An arginine stands on one helix of the transcriptional activator CzcR, about a turn from a methionine. Arginine offers a partner two kinds of chemistry: a positively charged tip and a greasy stalk. It belongs to the site we examine here, with CzcR as the target and a 67-residue minibinder as the partner.

Target sequence: MSTKLLLVEDNASTRASLLETLAATPFVVSCANDGLDGLNQAKATPFDVVLIDHKMPLMDGLSLIRTLRTLPAYAQTPLILLSTQDSSQLDEMGQRSGADLSLAKPVDGQRLLELLADLWQTMQTPKQSAQI

Starting binder: SPMSKAEKRALFKAVYDPFEAEADRKLAELRERGASEDEINDLENRITRIILFLVSLYDAMMAMDDQ

A model of the two together, with the target as the first chain:
Amino acid sequence: MSTKLLLVEDNASTRASLLETLAATPFVVSCANDGLDGLNQAKATPFDVVLIDHKMPLMDGLSLIRTLRTLPAYAQTPLILLSTQDSSQLDEMGQRSGADLSLAKPVDGQRLLELLADLWQTMQTPKQSAQI
Amino acid sequence: SPMSKAEKRALFKAVYDPFEAEADRKLAELRERGASEDEINDLENRITRIILFLVSLYDAMMAMDDQ
């Protein structure tokens, strides 16, 4: 059973670097070049993790995260915001929009791999759902 | 077909980009004056509903030539 990751990043250099890092993970990676493309791909295929650049043309990352959280398929999905802004201010803006966490750019590959490894383990260990 | 995919995307962009800019400006104004969490949430919810509506129009417009 494959797990899918959507990377929404418009900068080609940043995207290539992230794809190189993500190649070390078990995720099947799809890319979107802007927020509209990211939203449309997310609606067409349920992804297990979404990495989202903050500043992008045609629907920025905060708008995309806010919108994804209104979709039932993404109510609990890990949404990770990538930004060059100060991490404390970014954490507040990201959490208000529904992001699970934010990573500062340039993204530290080891930090990203550690995060995704933790998320992957959570997905492999069935949790007893609240039936209520 | 009267519009290409590129033309449909450009039309959506012409509507969406000014909306997002104005939405960002209004949210920044609320934060600057220290508006309540409820007031900010109300505006964010309205913005999201409009975004979903605009995207649904775009999806419908893209689907028209697939007939």

Every structure and binding effect here is computed, from models of the complex and assessments of their interfaces, and none is measured. Each candidate carries one edit to the best binder so far, the incumbent. Target residues are always labelled as such; all others are the binder's.

If you make Glu37→Asp in the binder's second helix, predicted binding stays put. The edit keeps the charge and shortens the side chain, but neither version docks reliably enough to compare contacts. The starting design remains the incumbent.

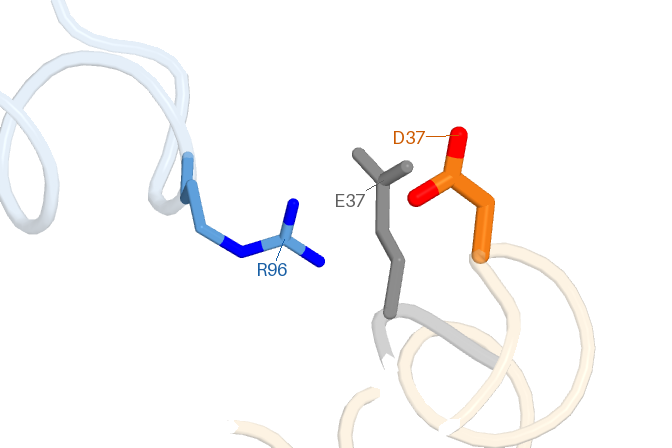
Glu37→Asp near target Arg96, with the old side chain in gray, the new one in orange and the target residue in blue. Dashes in these pictures mark polar contacts in a single prediction; only those that persist from model to model count as bonds in the text.

The Asp59→Leu candidate, also edited in the second helix, is a weaker predicted binder than the incumbent. An acid becomes a hydrocarbon, but with both placements uncertain, contacts cannot explain the loss. Asp59 stays.

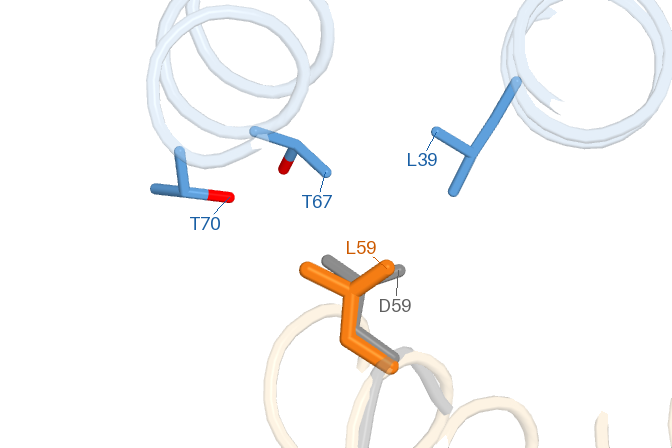
Asp59→Leu with target Leu39, Thr67 and Thr70, the old binder superimposed on the new pose.

Edit: Phe12→Leu, in the first helix. Expected effect on the binder's hold: looser. Leucine offers less surface than the aromatic ring, though neither model is dependable enough to tie this to a contact. Phe12 stays.

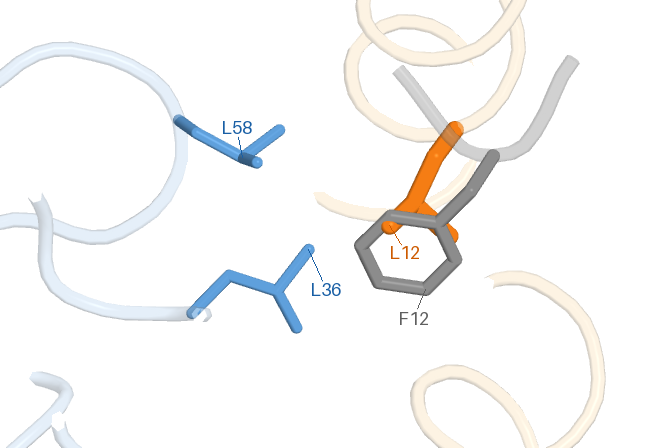
Phe12→Leu beside target Leu36 and Leu58.

With Ile40→Leu, in the second helix, the binder is predicted to rank above the incumbent. The complex now has a credible arrangement, in which Leu40 rests against target Arg96. These two side chains differ only in where they branch, so shape is the likely explanation: leucine may fit better along the arginine's stalk. The edit is carried forward.

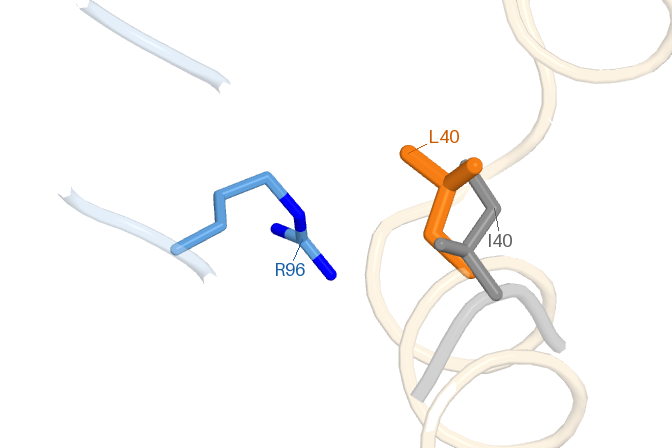
Ile40→Leu beside target Arg96.

If you make Lys13→Ala in the first helix, modelled binding goes up. Lysine lies against target Leu58, whereas alanine only grazes it, so added contact is not the explanation. Perhaps it helps to remove a long, flexible, charged side chain from beside a hydrophobic one. Ala13 joins Leu40 in the incumbent.

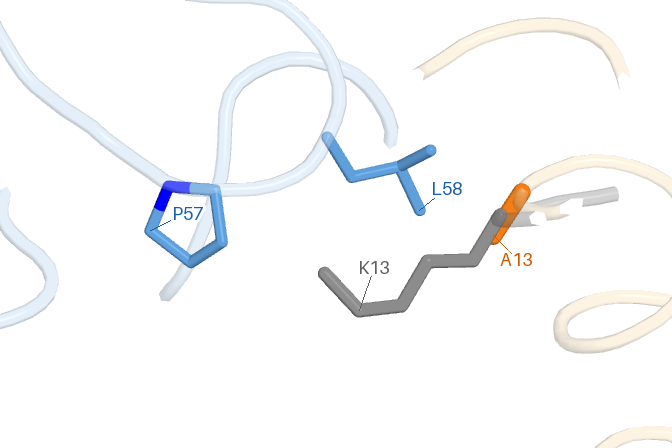
Lys13→Ala with target Pro57 and Leu58.

The Arg31→Ile candidate, edited late in the first helix, is a stronger predicted binder than the incumbent. Arg31 touches target Met93 but brings its positive charge close to target Arg96. Isoleucine carries no charge and nestles against target Glu92, Met93 and Arg96.

Other contacts appear too: Arg9 meets target Leu58, Leu27 meets target Met93, and the backbone of Ala28 hydrogen-bonds to target Gln89. Relieving the repulsion plausibly lets the whole helix settle. Ile31 is kept.

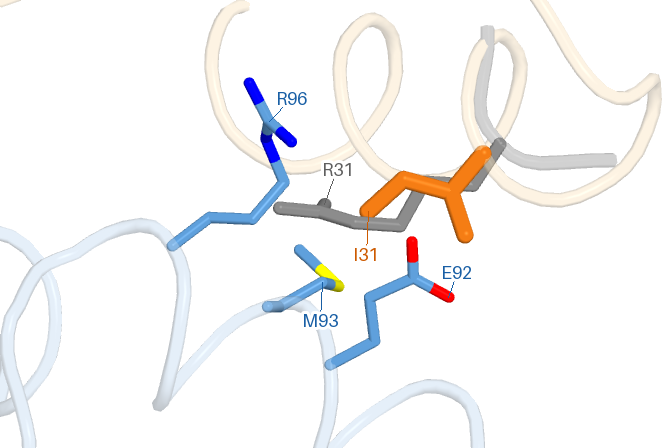
Arg31→Ile with target Glu92, Met93 and Arg96, the old binder superimposed on the new pose.

Edit: Glu37→Asp, now in this incumbent. Predicted effect on the hold: neither tighter nor looser. Both acids form a salt bridge, a close pairing of opposite charges, with target Arg96. The shorter one apparently reaches well enough, and Glu37 stays.

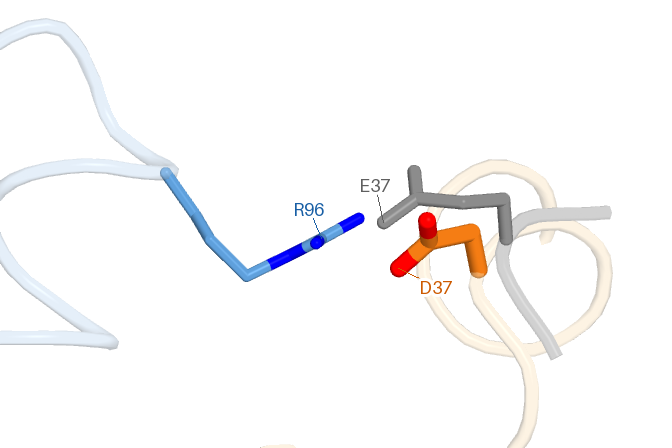
Glu37→Asp beside target Arg96.

With Glu37→Met, the binder is expected to rank far below the incumbent. The salt bridge to target Arg96 gives way to a glancing touch, and distant Arg9 loses its packing against target Leu58. Methionine is roughly as long as glutamate but neutral. Set beside the aspartate result, this suggests that charge matters more than length here. The edit is dropped.

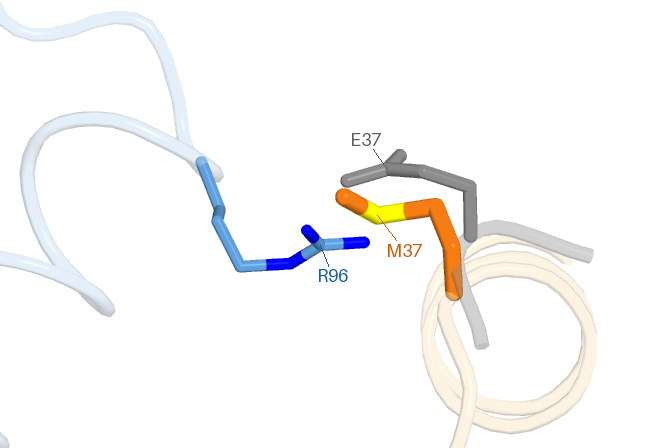
Glu37→Met beside target Arg96.

If you make Glu20→Arg in the first helix, predicted binding goes down sharply. Glu20 lies against target Met59 and Asp60, and hydrogen-bonds to target Ser63 and the backbone of target Asp60. With arginine, the binder no longer finds a reliable placement.

Notice that Glu20 sits near a like charge, target Asp60, so charge alone would argue for the reversal. The glutamate's hydrogen bonds and fit probably outweigh that repulsion. Glu20 stays.

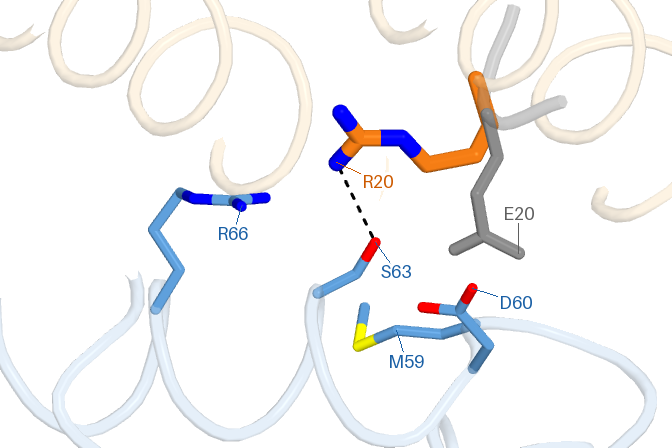
Glu20→Arg with target Met59, Asp60, Ser63 and Arg66.

The Ile31→Glu candidate is a far weaker predicted binder than the incumbent. It gains a salt bridge to target Arg96 but gives up isoleucine's packing against target Glu92, Met93 and Arg96. Along the helix, Arg9 leaves target Leu58, Leu27 leaves target Met93, and Tyr16 loses its hydrogen bond to target Ser63. An attractive charge seems a poor substitute for nonpolar fit at this position, and Ile31 stays.

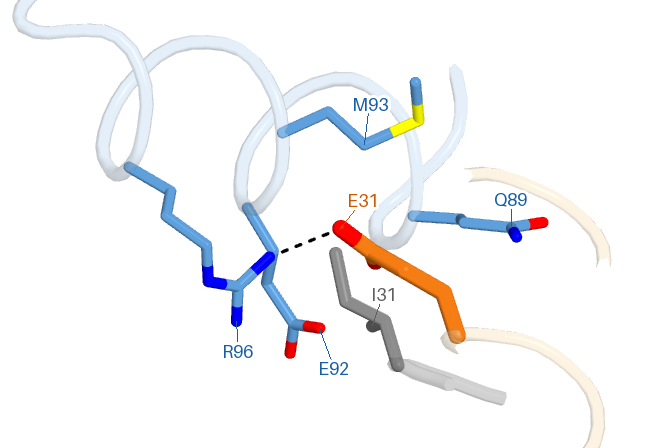
Ile31→Glu with target Gln89, Glu92, Met93 and Arg96.

Edit: Asp24→Asn, in the first helix. Computed effect on the hold: tighter. Asp24 puts a negative charge near target Asp60, while asparagine hydrogen-bonds to that same residue. The amide has nearly the shape of the acid but is neutral and can donate a hydrogen, so the edit likely turns a repulsion into an attraction. Asn24 enters the incumbent.

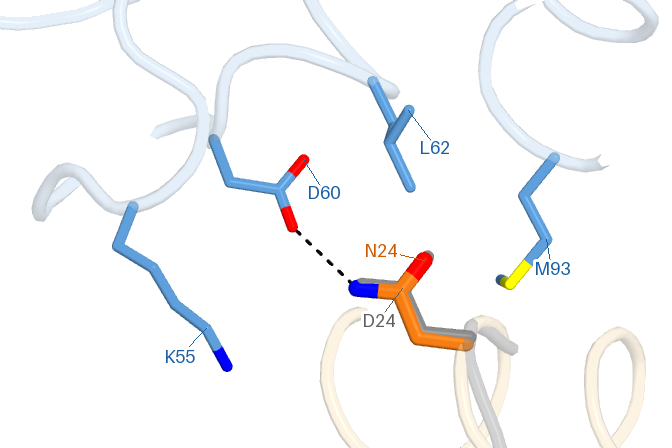
Asp24→Asn with target Lys55, Asp60, Leu62 and Met93.

With Arg9→His, early in the first helix, the binder is predicted to rank alongside the incumbent. In the incumbent's model, Arg9 now forms a salt bridge with target Asp34. Histidine instead leans on target Leu58, while Phe12 loses its own contact there. The gain and losses may roughly cancel. Arg9 stays.

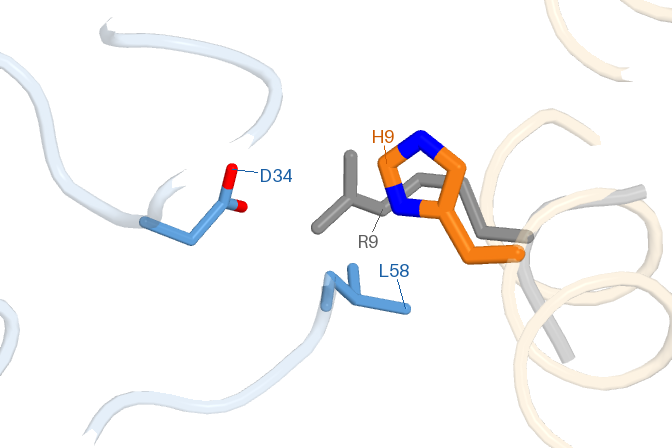
Arg9→His with target Asp34 and Leu58.

If you make Ile31→Arg, restoring the original residue, modelled binding goes down. Isoleucine here contacts target Glu92 and Met93; arginine keeps only the methionine contact and again brings its charge near target Arg96.

Tyr16 picks up target Leu58 but loses its hydrogen bond to target Ser63. Leu27 parts from target Met93, and the Ala28 backbone from target Gln89. This largely mirrors the forward edit, supporting the idea that isoleucine helps seat the helix. Ile31 stays.

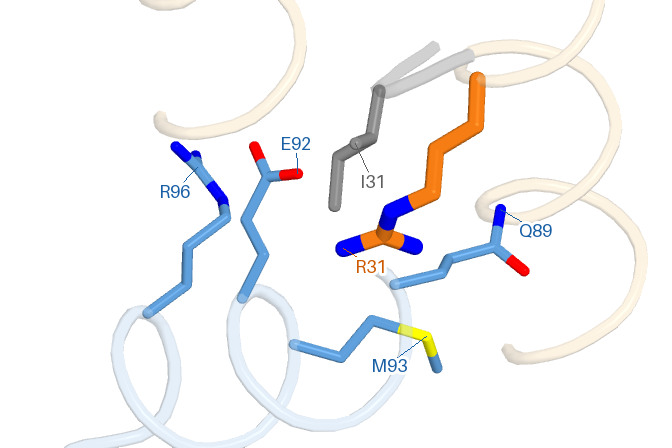
Ile31→Arg with target Gln89, Glu92, Met93 and Arg96.

The Arg9→Lys candidate is about level with the incumbent in predicted binding. Lysine preserves the salt bridge to target Asp34 and also touches target Leu58. Since histidine does as well without that bridge, the position appears tolerant. The incumbent is unchanged.

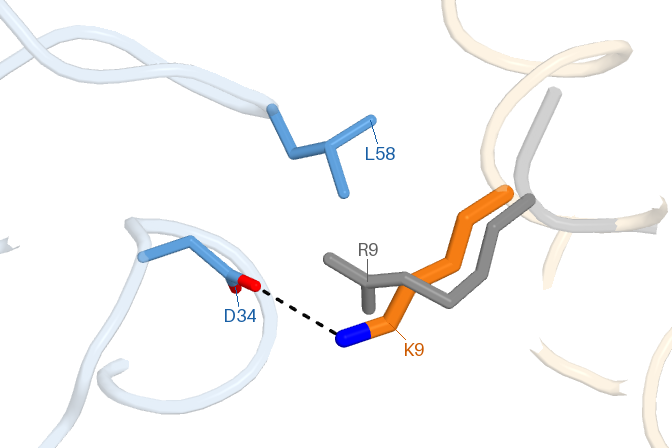
Arg9→Lys with target Asp34 and Leu58.

Edit: Thr48→Asp, in the second helix. Expected effect on the hold: looser. Threonine only brushes target Arg66 and Thr70, while aspartate forms a salt bridge with target Arg66, so the contacts alone do not explain the decline. One possibility is that stripping water from the new charge costs more than the pairing returns. Thr48 stays.

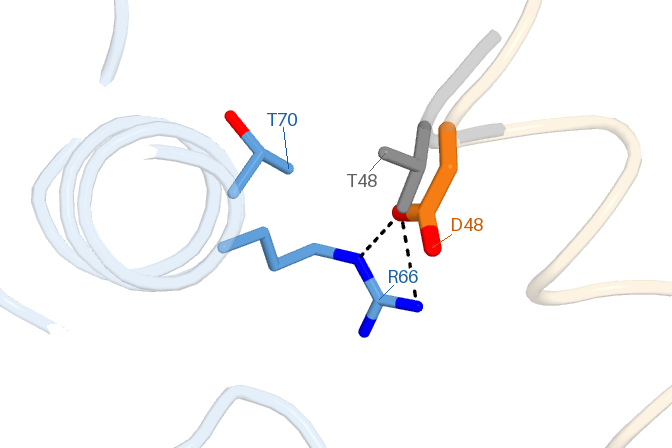
Thr48→Asp with target Arg66 and Thr70.

With Ile51→Val, a turn further along, the binder is predicted to rank below the incumbent. Isoleucine sits against target Ser63; valine, one carbon smaller, merely skims target Met59 and Thr67. Glu44 also loses its salt bridge to target Arg66. The extra bulk may help hold this helix in position, and Ile51 stays.

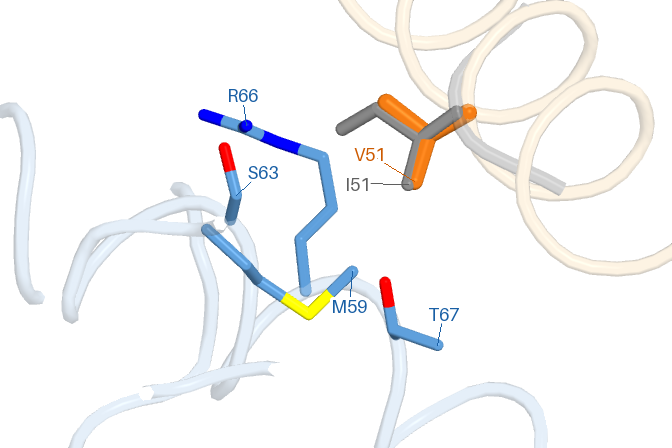
Ile51→Val with target Met59, Ser63, Arg66 and Thr67.

If you make Glu37→Asp with Asn24 now in place, predicted binding stays put. Either acid again pairs with target Arg96, consistent with a need for charge and some freedom in length. Glu37 is retained.

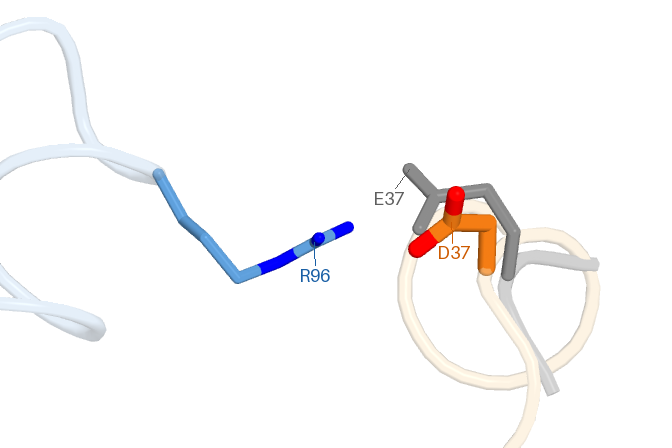
Glu37→Asp next to target Arg96.

The best design overall carries Lys13→Ala, Asp24→Asn, Arg31→Ile and Ile40→Leu. It ranks far above the start in predicted binding, and its interface is modelled with confidence.

Final binder: SPMSKAEKRALFAAVYDPFEAEANRKLAELIERGASEDELNDLENRITRIILFLVSLYDAMMAMDDQ

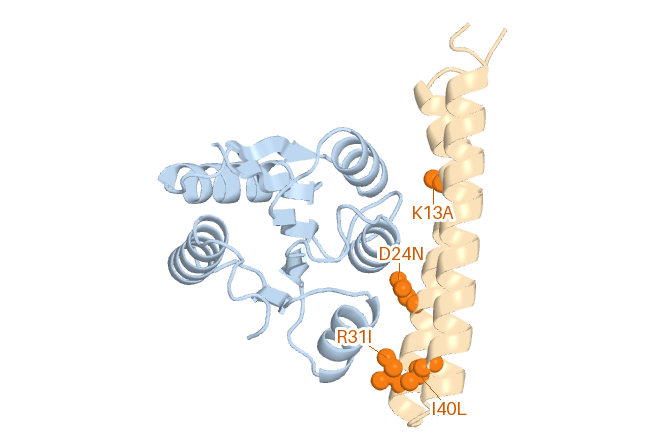
The whole final complex, with the target in pale blue, the binder in pale orange and the side chains that differ from the start as orange spheres.

What, then, does CzcR want from a binder? Around target Arg96, the predictions favor a division of labor: an acid of either length at position 37, leucine at 40 against the arginine, and nonpolar isoleucine at 31 on neighboring target Glu92 and Met93. In the final model, Asn41 also hydrogen-bonds to target Arg96, and Glu44 pairs with both it and target Arg66, although no edit tests those two positions.

Around target Asp60 and Ser63, the predictions favor hydrogen bonding and close fit: glutamate at 20, neutral asparagine at 24 and the full bulk of isoleucine at 51. Near target Leu58, they favor small alanine at 13 and accept arginine, lysine or histidine at 9. They also prefer Phe12 and Asp59 to leucine. The final model suggests why, placing Phe12 against target Leu36 and Leu58 and pairing Asp59 with target Lys43.

By the same predictions, avoid a charge of either sign at 31, loss of the acid at 37, arginine at 20, and aspartate at 24 or 48. A new salt bridge is not enough to recommend an edit: those introduced at 31 and 48 both come with weaker predicted binding.